Interviewer: A leucine sits on a helix of our target, a YraN family protein from Acidithiobacillales, facing a two-helix minibinder.

The target sequence is MIRLPWPSTQEKGRASEDLALHFLQSRGHHLVARNFRCRRGELDLITLEAATLVFVEVRYRSHAGFGGAALSVDPRKQAKLIQAARYFLHQHPEHQHRDCRFDIIAFDARRQPQWIQHAFEVSDT

The starting binder is GMSEKEKKFYIDLFFKMQKILNEELEEELKKAKSKEERKKINEYIDKKFEKLLMIIFIILEIANQ

This is the structural model for those sequences.
Amino acid sequence: MIRLPWPSTQEKGRASEDLALHFLQSRGHHLVARNFRCRRGELDLITLEAATLVFVEVRYRSHAGFGGAALSVDPRKQAKLIQAARYFLHQHPEHQHRDCRFDIIAFDARRQPQWIQHAFEVSDT
Amino acid sequence: GMSEKEKKFYIDLFFKMQKILNEELEEELKKAKSKEERKKINEYIDKKFEKLLMIIFIILEIANQ
């Protein structure tokens, strides 16, 4: 038996994003961008569900614990995600007319992904 | 690297195997006669899920090089 090394944190993050994207695509989403970074923050996945622009935060847990904590985003993180989303929309006029939302996809090793739609609001500014 | 078609194949297989493990868990839990047996079944199946996830993460790391 060959024992393979467990992937690094960065490698697990990319793998989780690949799984999340596939999960969303099977549900009718289309990829707009991934790993969008700016000074204000970063966005894991940006997809379209019909006319709605969806900003997706992807999370991974190797062991089940506090599901509620894993499915929430603290206010400081929320603020960074919202600022990154506003910056993205500023740079992409083709999307500025769209309704927007923030979703969370959390991978638990033991179950199908947990998908929280409309985890928090994105303000128009 | 791995083609996008090959990558999709392994991701689809991962989700199929995850479904099979969930079905095995449900079947074993129906047979359990005590809280202790259910705990052992969950621990056993949890290890299988973890190995499955490790395998797909390694495959996807290779695909993304």

What kind of evidence do we have?

Designer: All the structures and binding effects here are predicted by computation, and none is measured.

Interviewer: The first step changes the binder by K19S/L53F/I58R. Lys19 has no stable partner, Leu53 rests on the target's Tyr60 and Ala109, and Ile58 on its Leu4 and Pro7. Does binding drop?

Designer: No, predicted binding climbs, making this the current lead. Phe53 keeps both contacts and adds the target's Asp108, while Ser19 grazes its Gln112 and Arg58 its Leu4 and Pro5. The larger ring may fill the space better, but no change is tested alone.

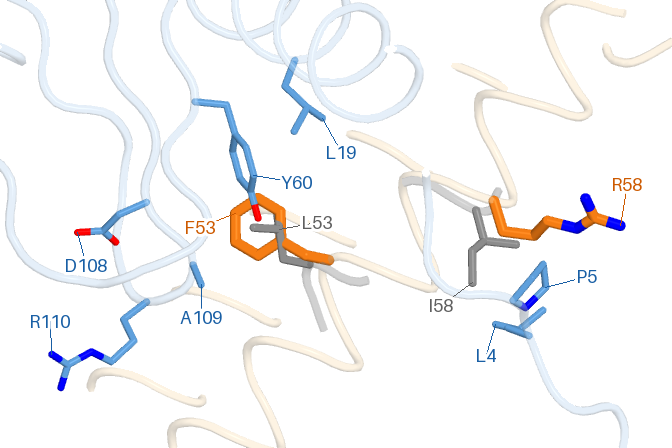
L53F and I58R near target Leu4, Pro5, Tyr60, Asp108 and Ala109, with old side chains gray, new ones orange and target residues blue. Dashes in these pictures mark polar contacts in a single prediction; the description keeps to bonds found in a majority of the models.

Interviewer: Next is N22Q/N42E/L60E. Both asparagines hydrogen-bond to the target's Arg110, and Leu60 lies against its Ala15 and Leu19. Could this tighten the hold?

Designer: No, the predicted hold is far looser, with no reliable bound structure. Putting a charge on that nonpolar patch is one plausible cause among the changes.

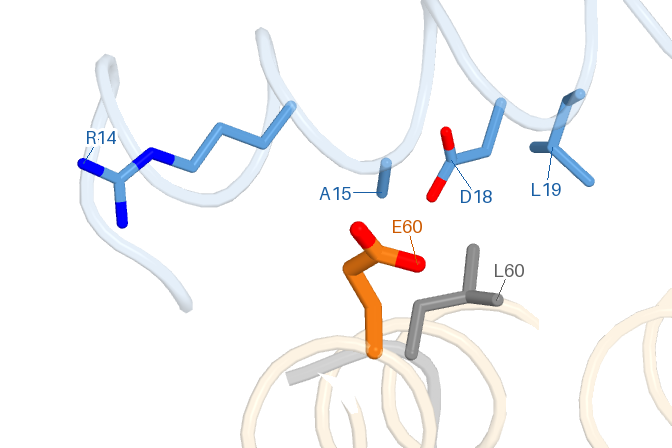
L60E beside target Ala15, Asp18 and Leu19.

Interviewer: Take N22F alone, replacing the asparagine that bonds to the target's Arg110 backbone. Does it improve, impair or maintain binding?

Designer: It likely impairs binding, and the binder's placement becomes uncertain. A bulky, nonpolar ring may be a poor match for that polar loop.

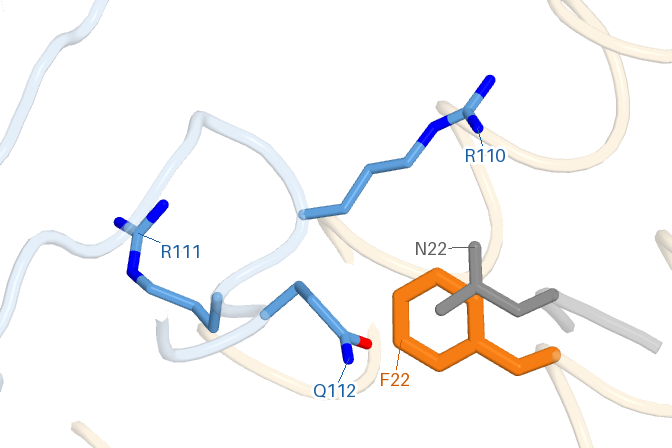
N22F beside target Arg110, Arg111 and Gln112.

Interviewer: In the current lead, Lys8 leans on the target's His22 and Phe14 on its Leu19. Does binding fall with K8L/F14M?

Designer: Yes, it is predicted to fall steeply. Without a dependable model of the complex, I can't separate losing the ring from losing the charge.

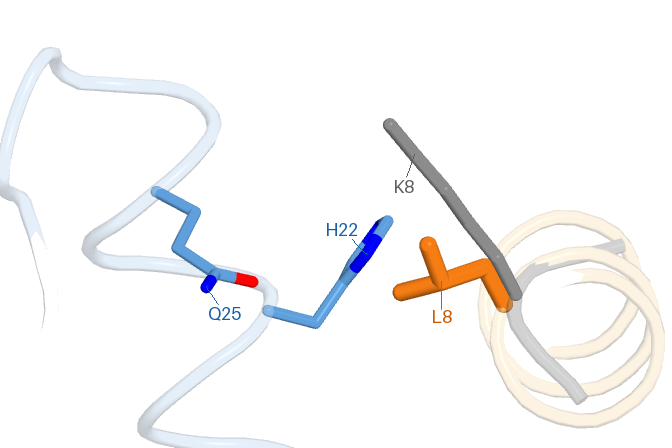
K8L near target His22 and Gln25.

Interviewer: What about S19Y/M54I/L60N? Ser19 skims the target's Gln112, Met54 meets its Leu4 and Trp6, and Leu60 covers its Ala15 and Leu19. Is the grip firmer?

Designer: No, the predicted grip is much weaker, and no convincing arrangement emerges. Position 60 again turns polar against nonpolar partners, though the other changes could matter as much.

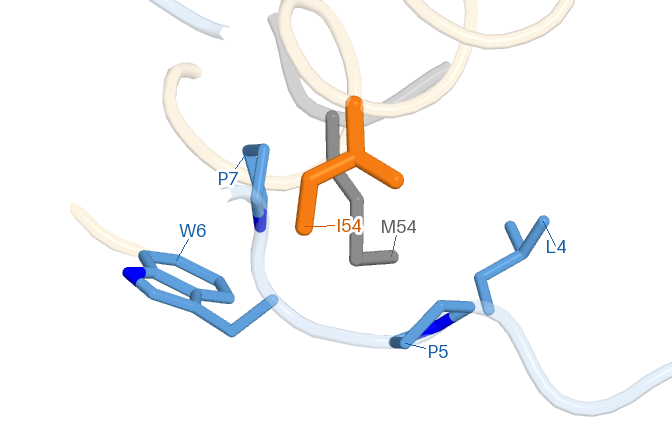
M54I beside target Leu4, Pro5, Trp6 and Pro7.

Interviewer: F14V changes only the binder's ring on the target's Leu19. What is your estimate?

Designer: Binding likely suffers, and the docking is uncertain. Valine is still hydrophobic, but it may be too short to cover that leucine, and it is less suited to a helix.

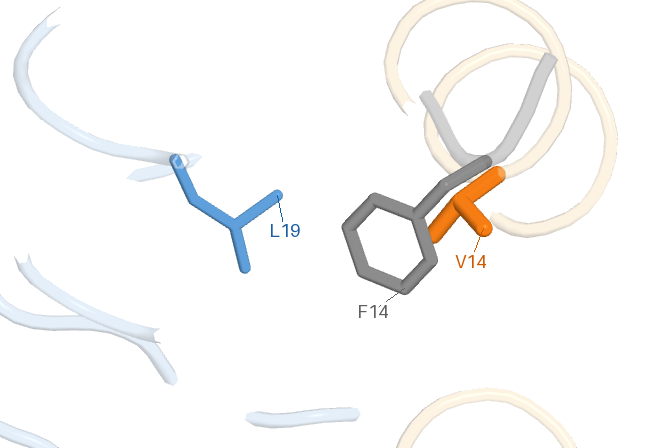
F14V opposite target Leu19.

Interviewer: Binder Ile11 nestles against the target's Leu19 and His22. Judge I11Y: does binding drop?

Designer: Yes, the prediction drops, with no trustworthy placement to inspect. My inference is that a long aromatic side chain crowds a space that suits compact isoleucine.

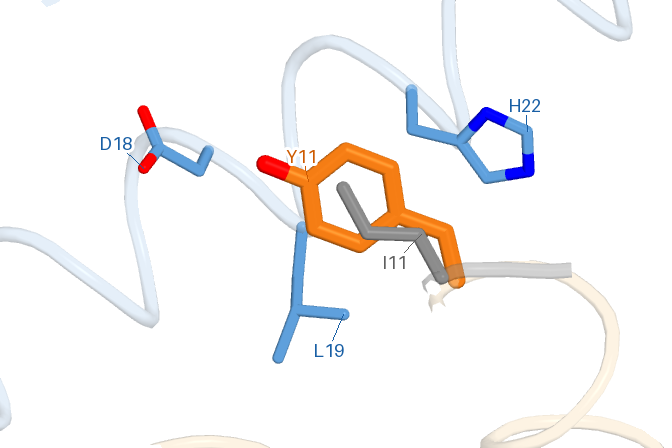
I11Y near target Asp18, Leu19 and His22.

Interviewer: Now N22Q/F49G. Asn22 has its bond to the target's Arg110 backbone, and Phe49 lies over that arginine and Ala109. Could the binder hold tighter?

Designer: Yes, a tighter hold is predicted, and this becomes the current lead. Gln22 only brushes the target's Gln112, and Gly49 scarcely reaches the ring's former partners. Elsewhere, binder Lys7 settles against target Asp18, and binder Ile56 against target Leu19. Removing bulk may let the helices seat better, though neither change can take the credit alone.

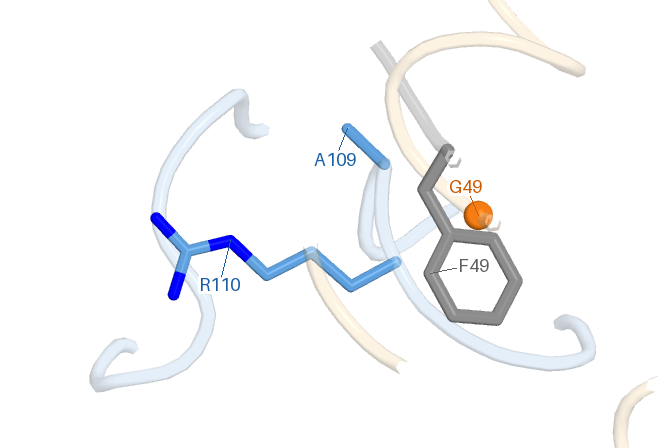
F49G beside target Ala109 and Arg110.

Interviewer: F14Y adds a hydroxyl to the ring on the target's Leu19. Is binding better, worse or the same?

Designer: Likely worse. Tyr14 keeps that contact, and binder Phe53 and Phe57 gain target Leu19 and Glu11 respectively. But binder Gln18 and Glu50 lose hydrogen bonds to the backbone of target Arg111 and Ala109, and Phe53 leaves target Phe107. The hydroxyl seems to nudge the binder away from that loop.

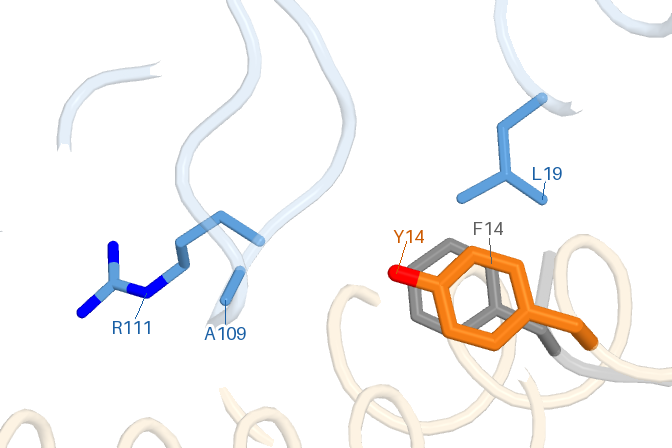
F14Y with target Leu19, Ala109 and Arg111.

Interviewer: L60M swaps the leucine on the target's Ala15 and Leu19 for another nonpolar residue. Does binding decline?

Designer: Yes, a decline is predicted. Met60 makes only glancing contact with target Ala15 and Asp18, and binder Lys7 loses its packing and salt bridge with that aspartate. Leucine's branched shape apparently matters as well as its hydrophobicity.

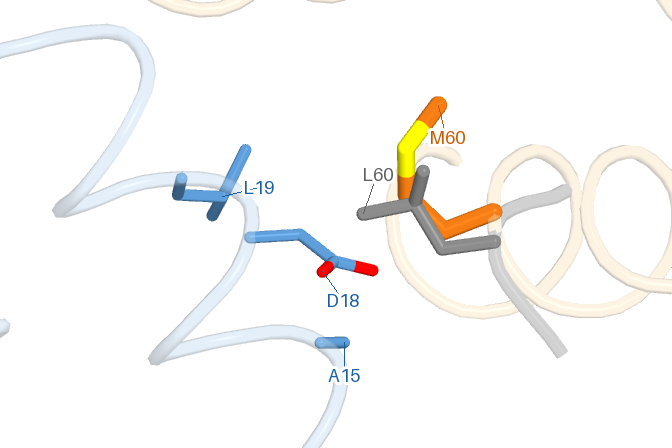
L60M near target Ala15, Asp18 and Leu19.

Interviewer: Binder Asn64 donates a hydrogen bond to the target's Asp18. Could N64S strengthen the hold?

Designer: No, the modelled hold loosens. Ser64 finds no lasting partner, and binder Lys7 stops packing against Asp18. Serine can form hydrogen bonds, but it is probably too short to do so here.

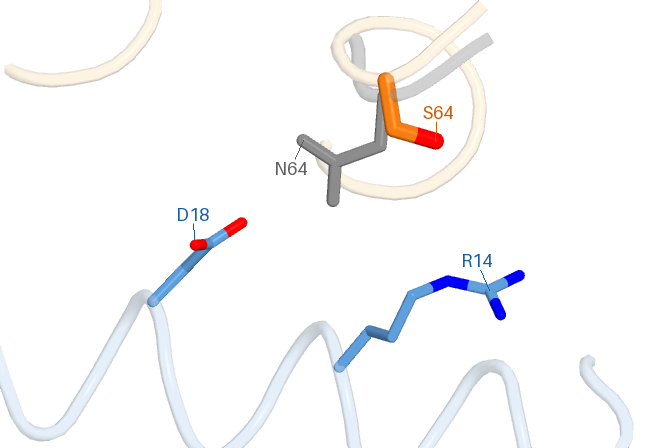
N64S near target Arg14 and Asp18.

Interviewer: Binder Phe15 sits among the target's Leu19, Phe23, Phe107 and Pro113. How would you rate F15T?

Designer: It likely impairs binding severely. Thr15 just grazes target Gln112, while binder Lys7 and Gln18 lose their packing on target Asp18 and Gln112 respectively. A small polar residue presumably leaves that hydrophobic pocket empty and unsettles the surrounding contacts.

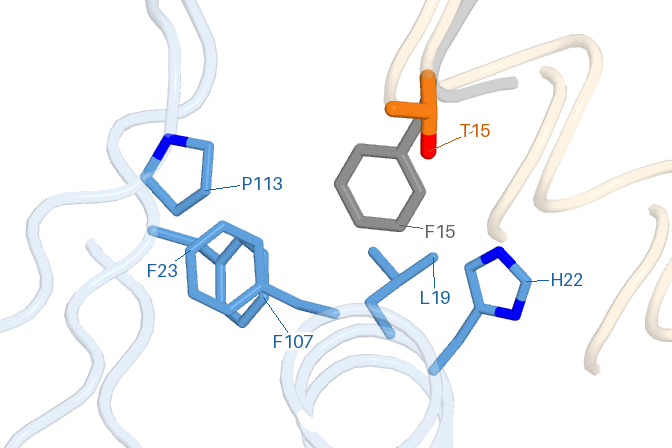
F15T with target Leu19, His22, Phe23, Phe107 and Pro113.

Interviewer: Consider Q18T/Q22L/R58I. Gln18 bonds to the target's Arg111 backbone and rests on its Gln112, which Gln22 brushes. Arg58 now lies on target Leu4 and bonds to the Pro5 backbone. Does binding drop?

Designer: Yes, sharply in the prediction, and no clear bound structure remains. Giving up hydrogen bonds at separate parts of the site could explain it, but the changes can't be disentangled.

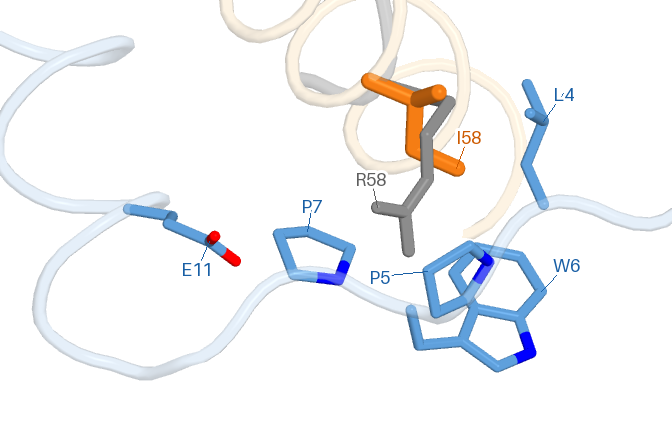
R58I beside target Leu4, Pro5, Pro7 and Glu11.

Interviewer: Binder Glu61 presses against the target's Glu11, bringing their negative charges close. Could E61A give a tighter hold?

Designer: Yes, the computed hold is tighter, so this is now the current lead. Ala61 still touches Glu11, and binder Arg58 gains target Pro7, although binder Glu50 loses its contact with target Trp6. Relief of charge repulsion is the likely reason.

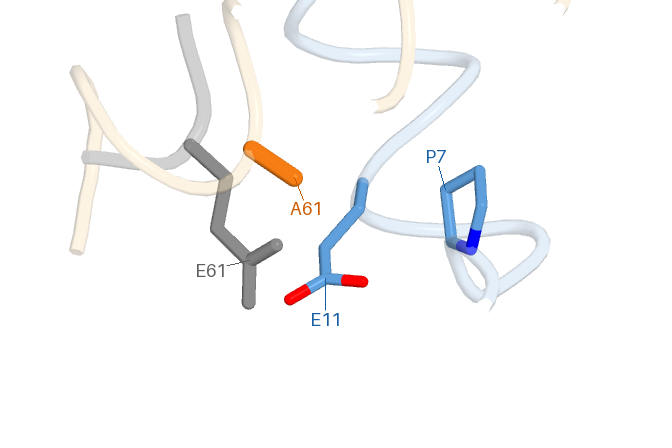
E61A near target Pro7 and Glu11.

Interviewer: Binder Lys7 lies against the target's Asp18 and forms a salt bridge with it. Does K7Q help, hurt or make no difference?

Designer: It likely hurts. Gln7 hardly reaches the aspartate, and a neutral amide cannot form a salt bridge, so the positive charge appears to be useful.

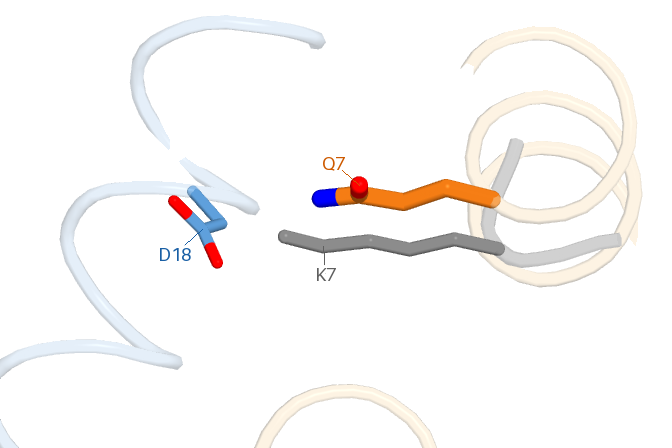
K7Q opposite target Asp18.

Interviewer: Then F14A/F15Y/F57Y. Phe14 covers the target's Leu19, Phe15 fills the pocket beside it, and Phe57 contacts target Lys12, Ala15 and Tyr60. Does binding weaken?

Designer: Yes, predicted binding weakens greatly, and the binder has no reliable placement. Losing the ring at 14 fits the earlier valine result, and the added hydroxyls may be costly to bury, but each contribution is unknown.

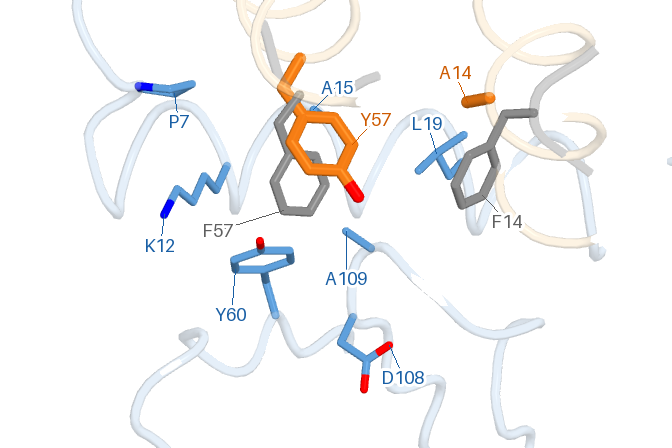
F57Y and F14A with target Lys12, Ala15, Leu19 and Tyr60.

Interviewer: Binder Leu25 makes only slight contact with the target's Arg111. Could L25K make the grip stronger?

Designer: Yes, a stronger grip is predicted, and it becomes the current lead. Lys25 hydrogen-bonds to the target's Arg110 backbone, and binder Gln22 gains target Arg111. Binder Phe15 loses target Pro113, and binder Asp46 its salt bridge to Arg110. Despite the nearby arginines, lysine's reach to a backbone carbonyl seems to outweigh those losses.

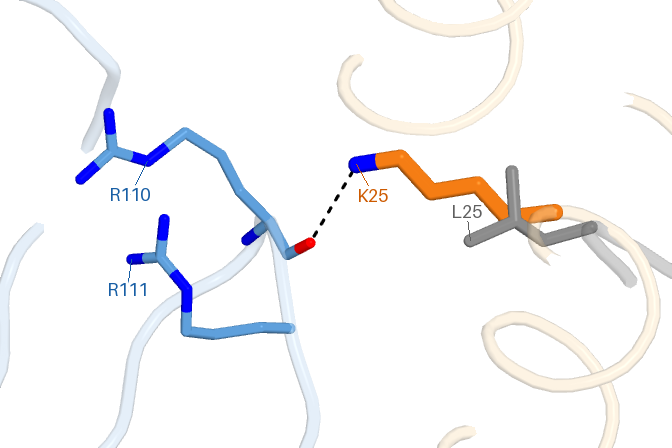
L25K beside target Arg110 and Arg111.

Interviewer: Which design comes out best overall?

Designer: That one, carrying K19S/N22Q/L25K/F49G/L53F/I58R/E61A. It is predicted to bind far better than the start, with a confidently modelled interface.

Its sequence is GMSEKEKKFYIDLFFKMQSILQEEKEEELKKAKSKEERKKINEYIDKKGEKLFMIIFRILAIANQ

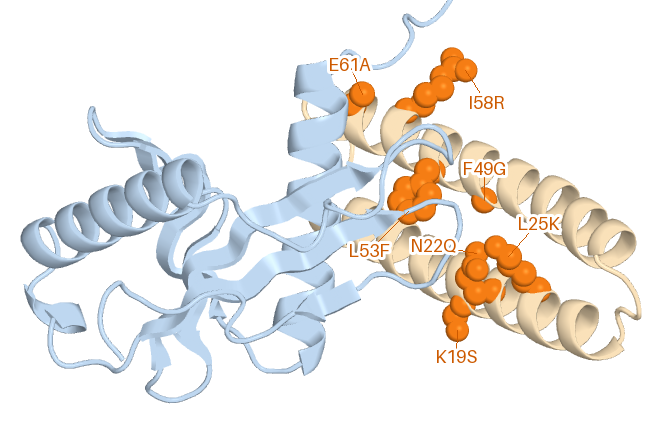
The final complex, with the target pale blue, the binder pale orange and side chains that differ from the start as orange spheres.

Interviewer: So what does this target want from a binder?

Designer: The predictions favor a closely fitted nonpolar core around the target's Leu19. On the binder, that means compact Ile11, phenylalanines at 14 and 15, and branched Leu60, with Phe15 also reaching target Phe23 and Phe107. Binder Phe53 and Phe57 extend the packing to target Tyr60, though neither is tested alone.

At the edges, they favor a positive Lys7 and a hydrogen-bonding Asn64 facing target Asp18, and a small neutral residue at 61 facing target Glu11. Long polar side chains, binder Gln18 and Lys25, suit the backbone of target Arg111 and Arg110. Gly49 with Gln22 hints that less bulk beside that loop helps.

They argue against shrinking the core rings, putting tyrosine at 11 or 14, placing phenylalanine at 22, or setting an acid against the target's Glu11. Even mild swaps in the core, such as L60M, are predicted to weaken binding.